A tyrosine on a strand, lying near a short loop and a helix rich in glutamate, marks this site on an EthD domain-containing protein from Mycolicibacterium. The binder is a nanobody. Every structure and every change in binding described here is computed, and none is measured.

Target: MFIRKRPELSREAFIEYYETRHIQLIGRLVGGRPKVYRRHYAIGDDALVRRLAVARGDQVVADVAAVTELTFERYDEVEAMVDRMLTAGVLQQVLDDEARFIAPGGISWLMAAPD

Starting nanobody: EVQLQASGGGLVQAGGSLRLSCAASGRTDSIEVMAWFRQAPGKEREFVTAILWNVGIASYTDSVKGRFTISRDNAKNTVYLEMNSLKPEDTAVYYCATLFLLWGPDPYEPSSYDYWGQGTQVTVSS

Predicted complex (target, then binder):
């Protein structure tokens, strides 16, 4: 998941809400037990990364505040998590909480193969 | 499996200071929270402080705010508890604990924690 914070929220407030409020809610609502759940917070405008990208003619990702890794042992566990998330009462509570610290439409989803 | 080794306890006069440490060994790559709890004789184990390992955010129970400071050394897989302005009511066995997955658990509840150290005695004399 590539996550864009609300622009009015500081990096520190975004991290604090995610780590101390959102994670606990998501785990209770969605259930299961992921193998890995890692939040990687963007450093912002890094001079080293900018220098590399400019020299190569590449882009710097500037609008992503966090990259979240969520990994399960098996694909059917991913399917179960998705099915639970999409339950009507669950989905609305998740979206309502995300709206407090994530920009509208601010999550980009990517499926990757294990290991 | 993780092993937690707590140390640094002892006897100290009121107003004094102690530093506790908790070293983690074994499979430490998944630690999300390191916490200190304490248990006085005849009382339930209570939350003292925790640190979110990856982001360094600390929380404290009200009775220790401003007196206790939790910190981490990621290279040594160790947390420290600096205890200043100690009071007789701080007398307890202090336990460190780890929580591997912040997927739903309440970090203030002892039942949320996966592994526990053996504890270290802190005694504060008047």
């Amino acid at each position: 998941m590539f996550i864009r914070k609300r622009p009015e929220l500081s990096r520190e407030a975004f991290i604090e809400y995610y780590e101390t409020r959102h994670i606990q809610l998501i785990g209770r609502l969605v259930g299961g037990r992921p193998k890995v759940y890692r939040r990687h917070y963007a450093i912002g405008d890094d001079a080293l990364v900018r220098r590399l990208a400019v020299a190569r003619g590449d882009q710097v990702v500037a609008d992503v505040a966090a990259v979240t890794e969520l990994t399960f042992e098996r694909y059917d566990e991913v399917e179960a998590m998705v099915d639970r998330m999409l339950t009507a009462g669950v989905l609305q509570q998740v979206l309502d909480d995300e709206a407090r610290f994530i920009a509208p439409g601010g999550i980009s989803w990517l499926m990757a193969a294990p290991d | 499996e993780v092993q937690l080794q707590a140390s640094g306890g002892g006897l100290v006069q009121a107003g004094g200071s102690l530093r506790l440490s908790c070293a983690a060994s074994g499979r430490t790559d998944s630690i999300e929270v390191m916490a200190w709890f304490r248990q006085a004789p005849g009382k339930e184990r209570e939350f003292v402080t925790a640190i979110l390992w990856n982001v360094g955010i600390a929380s404290y129970t009200d009775s220790v705010k401003g007196r206790f400071t939790i910190s981490r050394d990621n290279a040594k897989n160790t947390v420290y508890l600096e205890m200043n302005s100690l009071k007789p009511e701080d007398t307890a066995v202090y336990y460190c604990a780890t929580l591997f997955l912040l997927w739903g658990p309440d970090p203030y509840e002892p039942s949320s924690y996966d592994y526990w150290g053996q504890g270290t005695q802190v005694t504060v004399s008047s």

Numbering runs sequentially along each chain rather than by an antibody scheme, and all edits are to the nanobody. At the start, its CDR3 loop sets W103 against that tyrosine, target Y37. CDR2 lies along target I15, E16 and E19, while E32 in CDR1 forms a salt bridge with target R39.

What happens when the starting design takes L52F and I57T in CDR2, with W103Y in CDR3?

Prediction: A gain, and this variant becomes the best design so far. F52 rests on target T20, where leucine met E19. T57 hydrogen-bonds to target E16, which isoleucine could only lean on. Y103 gives up target V30 and L70 but keeps I26, G27, P34, Y37 and the hydrogen bond to G31's backbone. Binder N54 also gains a hydrogen bond to target E19. Better polar pairing may help, though no edit can be credited alone.

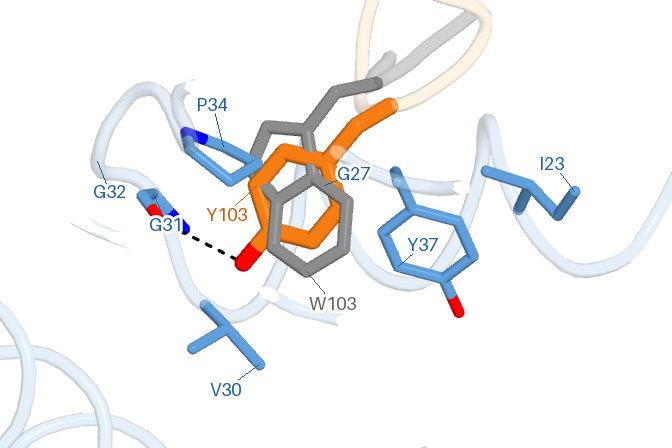
W103Y near target G31, P34 and Y37, with the old side chain gray, the new one orange and target residues blue. In every panel, a dashed line is a polar contact in that particular model; only those that persist from model to model count as bonds in the text.

How does that design respond to T57H in CDR2 and L102G in CDR3?

Prediction: The loss is large, and the variant cannot be placed reliably on the target. Histidine replaces the hydroxyl-bearing threonine that bonds to target E16, and glycine removes the side chain covering target E19 and I23. Either could undermine the fit.

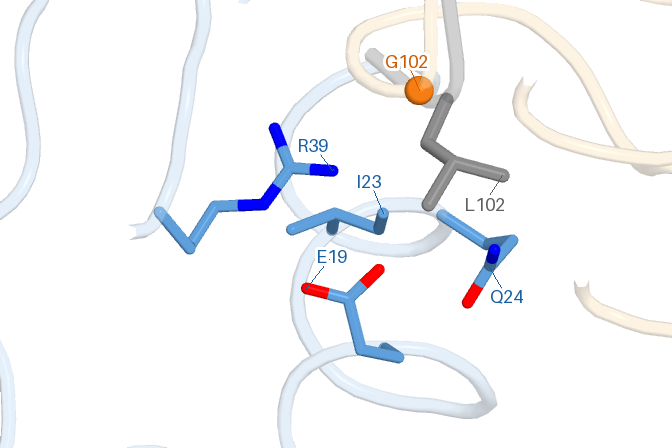
L102G beside target E19, I23 and Q24.

What about V55D, L102F and G104I together?

Prediction: A large loss, with no dependable binding geometry. V55 touches target I15 and E19, so aspartate would bring negative charge to a greasy side chain and another acid. Phenylalanine needs more room than L102 has been using, and isoleucine adds bulk where G104 skims target G27 and R28.

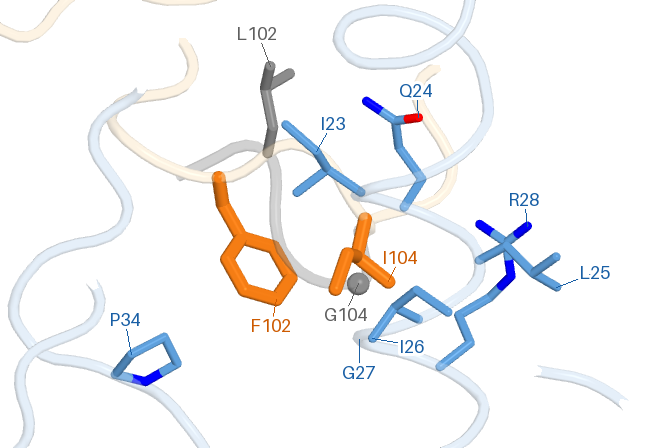
L102F and G104I near target I23, Q24 and G27, laid onto the earlier design's pose.

Where do E32D in CDR1 and L102M in CDR3 lead?

Prediction: To a gain, so both are carried forward. The shorter D32 keeps the salt bridge to target R39 and remains near the like-charged E19. M102 trades leucine's contacts with target E19 and I23 for Q24, which it both touches and hydrogen-bonds backbone to backbone. Binder L101 now reaches target Y37 and Y103 reaches I23, although binder D114 loses a salt bridge to target R33. Flexible methionine may let CDR3 settle against the helix, but its share is uncertain.

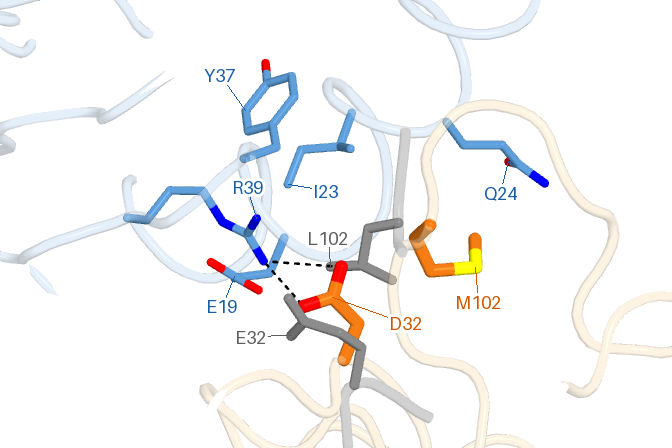
L102M and E32D with target E19, Q24 and R39.

How do F52S and G104K fare on this new background?

Prediction: They bring a large loss and leave the docking uncertain. Serine removes the ring now spanning target E19 and T20. G104 by this point hydrogen-bonds through its backbone to target Q24 and R28, and lysine could crowd that close approach while putting positive charge near the arginine.

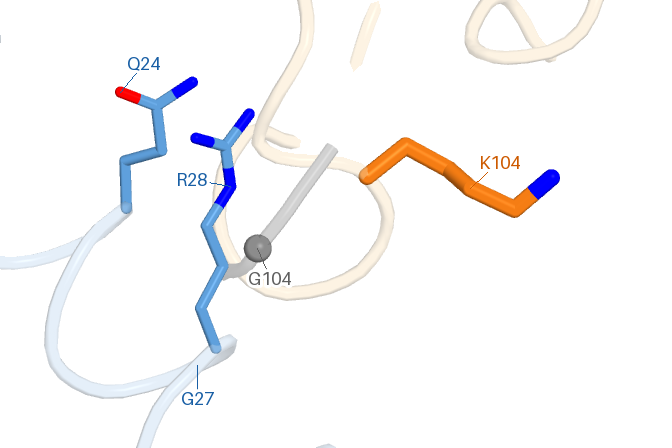
G104K near target Q24, G27 and R28, laid onto the earlier design's pose.

What comes of V55I in CDR2 with F100L in CDR3?

Prediction: This pair yields a gain and makes the new best design so far. I55 keeps valine's contacts with target I15 and E16 and extends to E12, a turn along the helix. Position 100 only grazes target R33 as either phenylalanine or leucine. The longer nonpolar reach at 55 is the visible explanation, though an indirect effect of L100 remains possible.

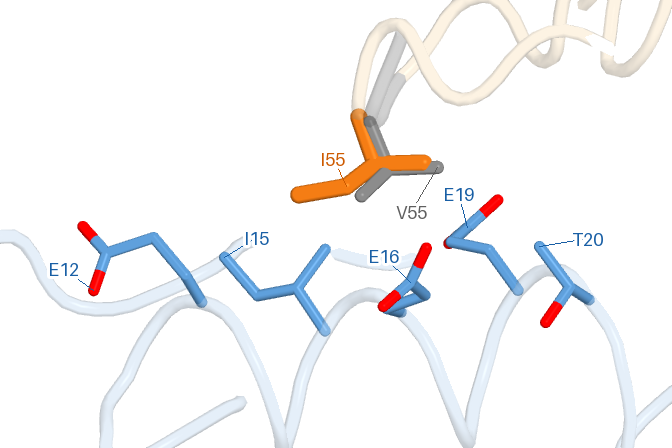
V55I along target E12, I15 and E16.

What if D29P in CDR1 is combined with L100P and Y103K?

Prediction: A large loss follows, without a trustworthy placement. Proline cannot make the salt bridge that D29 now forms with target R38, and both prolines restrict loop backbones. Lysine replaces the ring nestled among target I23, I26, P34 and Y37, probably a poor setting for a charge, especially beside target R33.

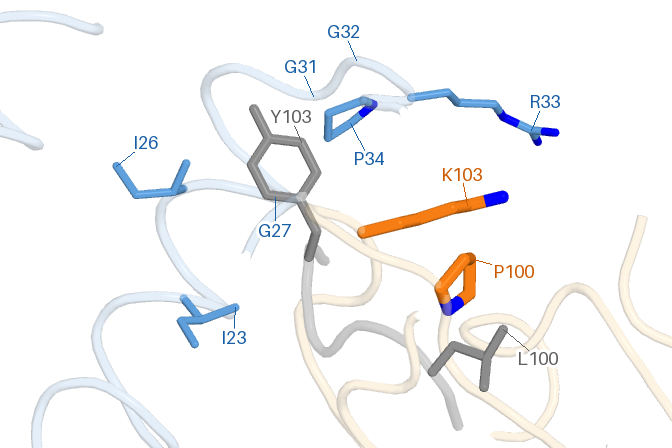
Y103K and L100P near target I26, R33 and P34.

How does the best design so far take F52R, T57I and M102L?

Prediction: With a large loss, and no clear way of sitting on the target. Arginine might pair with target E19, but it sacrifices the phenyl ring lying over E19 and T20. Isoleucine cannot supply T57's hydrogen bond to target E16, and leucine puts a branched side chain where M102 meets target Q24. These edits restore the starting residues at 57 and 102, now in different company.

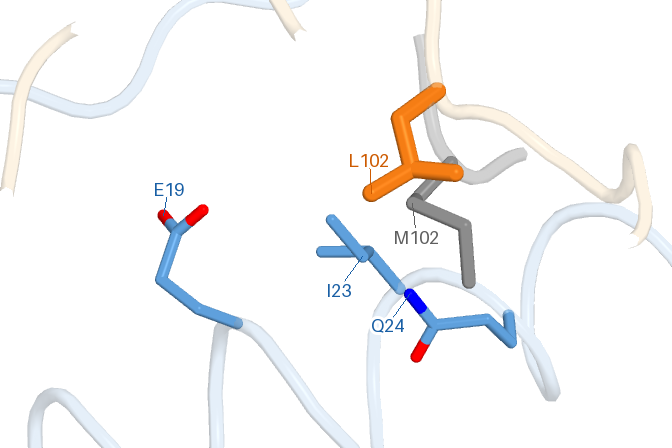
M102L beside target E19, I23 and Q24.

What does M102L do when paired with N54R in CDR2?

Prediction: A loss, though a smaller one than the previous variant's. L102 retains both of methionine's interactions with target Q24. R54 turns asparagine's hydrogen bond to target E19 into a salt bridge, but also comes close to the positive target R39, and binder F52 slips off E19. Repulsion and displacement may outweigh the new ion pair. Since this variant still docks, leucine alone is unlikely to explain the previous one's uncertain placement.

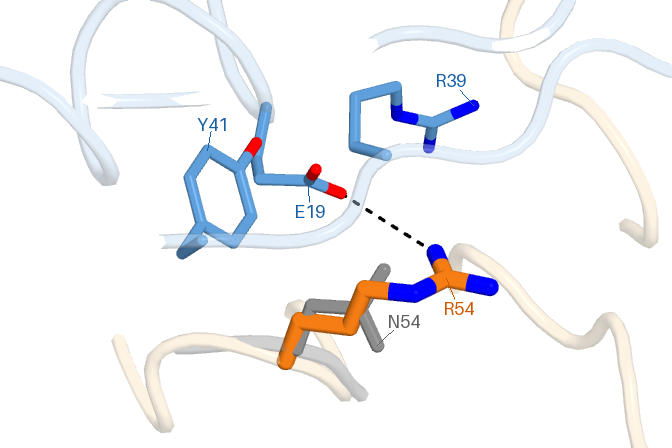
N54R with target E19, R39 and Y41.

What is the effect of Y103F and G104F, side by side in CDR3?

Prediction: The variant suffers a large loss, and its position is unresolved. F103 stays aromatic but lacks the hydroxyl that probably makes tyrosine's hydrogen bond to target G31. F104 inserts a ring where glycine's backbone lies close to target Q24 and R28. The pair cannot tell us whether the hydroxyl itself matters.

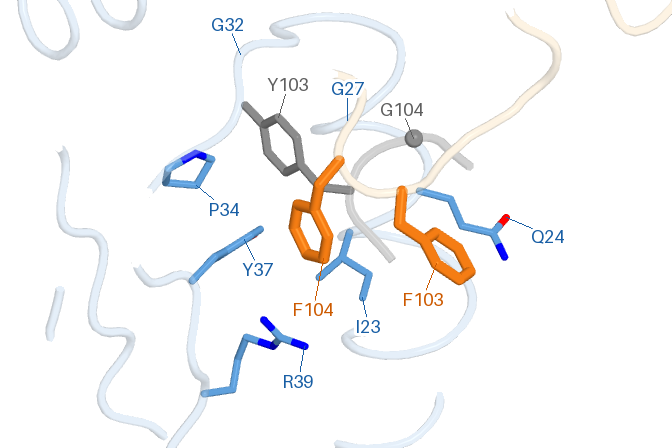
Y103F and G104F near target Q24, G27, P34 and Y37.

How do F52T, Y103S and G104V compare with the best design so far?

Prediction: Again the loss is large, with no reliable complex. Threonine and serine have hydroxyls but far less surface than the rings they replace, which cover target E19 and T20 and the patch around Y37. Valine branches close to the backbone at 104, potentially obstructing its hydrogen bonds.

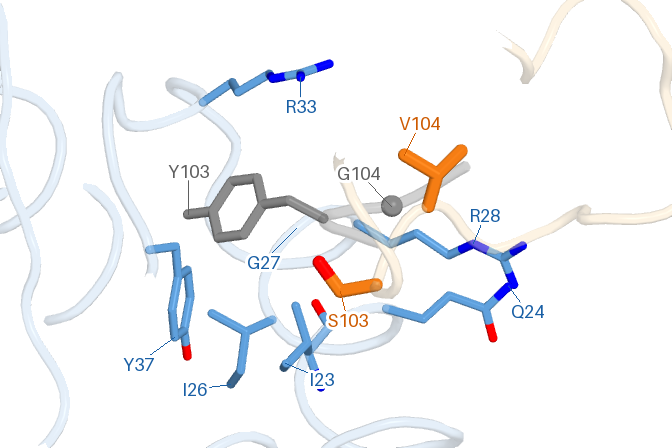
Y103S and G104V near target I26, G27 and Y37, laid onto the earlier design's pose.

What follows from G104H and P107A, both in CDR3?

Prediction: A large loss, leaving the binding arrangement in doubt. P107 only brushes target Q24, though it may stiffen the loop. Histidine adds a side chain at the close approach to target Q24 and R28. Isoleucine, lysine, phenylalanine, valine and now histidine at 104 all accompany large losses, suggesting a need for glycine's small size or backbone freedom, although none is tried alone.

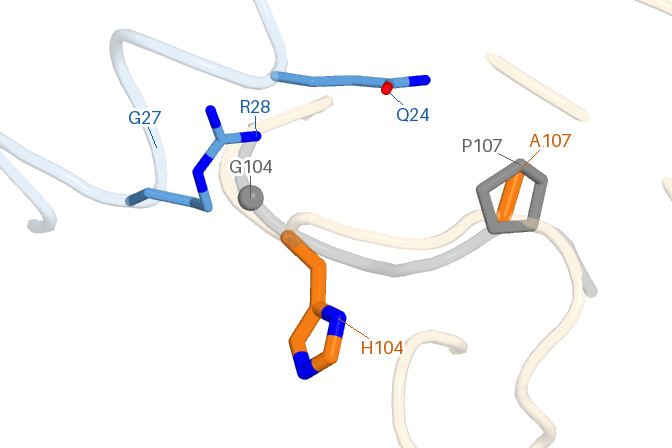
G104H and P107A near target Q24, G27 and R28.

What happens with D32P in CDR1 and F52L in CDR2?

Prediction: The result is a large loss, and no credible docking emerges. Proline removes the charge near target E19 but also the salt bridge with R39, and it may bend CDR1. Leucine offers target E19 and T20 less surface than phenylalanine. Because the starting design docks with L52, proline is the stronger suspect.

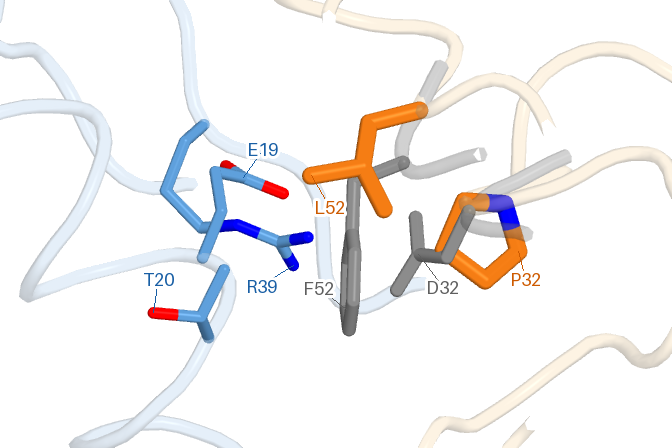
F52L and D32P with target E19, T20 and R39.

How does CDR3 handle L101F with Y103W?

Prediction: A large loss, although this variant does dock. F101 keeps target R33 and Y37 but exchanges P34 for K35. W103 preserves the hydrogen bond to target G31 and reaches L70, while losing I23, which binder M102 picks up. Binder G104 loses its backbone hydrogen bond to target Q24. The bigger rings may shift the loop, but the contacts only partly explain a loss this size.

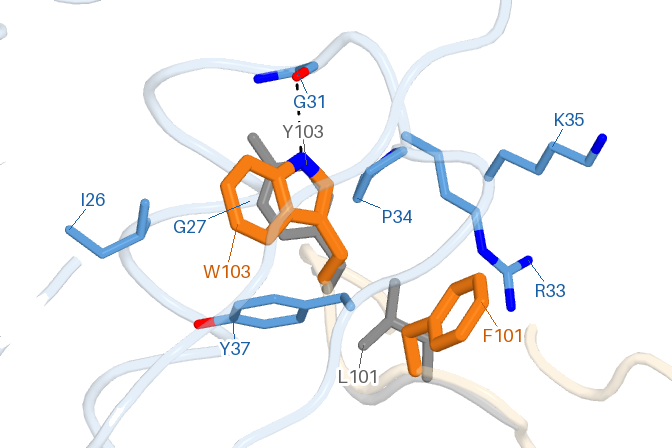
Y103W and L101F among target R33, P34, K35 and Y37.

What do D29F, N54G and L100T do together?

Prediction: They produce a large loss and no settled placement. Phenylalanine forfeits D29's salt bridge with target R38, and glycine removes the amide that bonds to target E19. L100 scarcely meets target R33, so threonine would more likely act through loop shape.

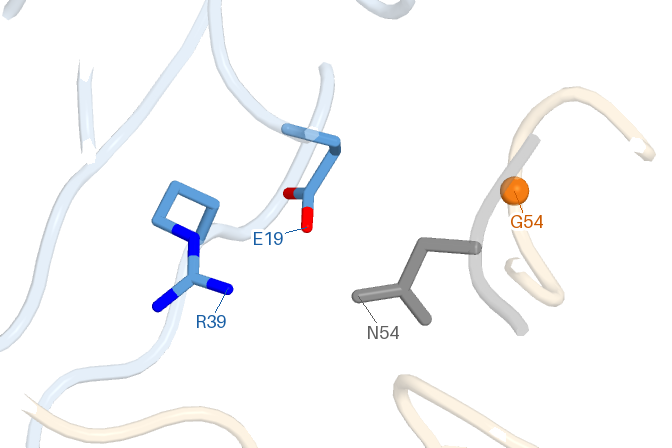
N54G beside target E19 and R39.

The best design overall is the variant that adds V55I and F100L, and it also carries E32D, L52F, I57T, L102M and W103Y. It shows a large predicted gain over the start, with moderate confidence in the modelled interface, where binder D114 again pairs with target R33.

Final nanobody: EVQLQASGGGLVQAGGSLRLSCAASGRTDSIDVMAWFRQAPGKEREFVTAIFWNIGTASYTDSVKGRFTISRDNAKNTVYLEMNSLKPEDTAVYYCATLLLMYGPDPYEPSSYDYWGQGTQVTVSS

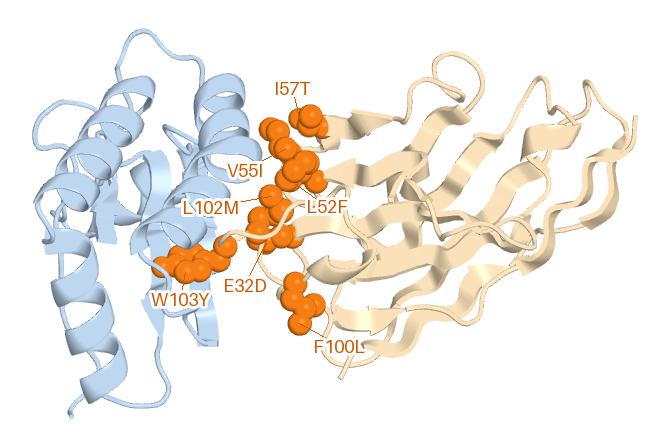
The final complex, with the target pale blue, the nanobody pale orange and side chains that differ from the start as orange spheres.

For this target, the predictions favor a closely fitted CDR3: tyrosine at 103 against target I26, P34 and Y37, leucine at 101 alongside it, and methionine at 102 and glycine at 104 bonding through their backbones to target Q24. Along the acidic stretch of helix, they favor nonpolar cover from F52 and I55, with neutral hydrogen-bonding side chains at 54 and 57 for target E19 and E16. Aspartates at 29 and 32 answer target R38 and R39.

The predictions argue against any added side chain at 104, losing the rings at 52 or 103, enlarging 101 and 103 together, new charges in CDR2 and prolines at 29, 32 or 100. Because every variant combines edits, these preferences are inferences about combinations, and real binding remains untested.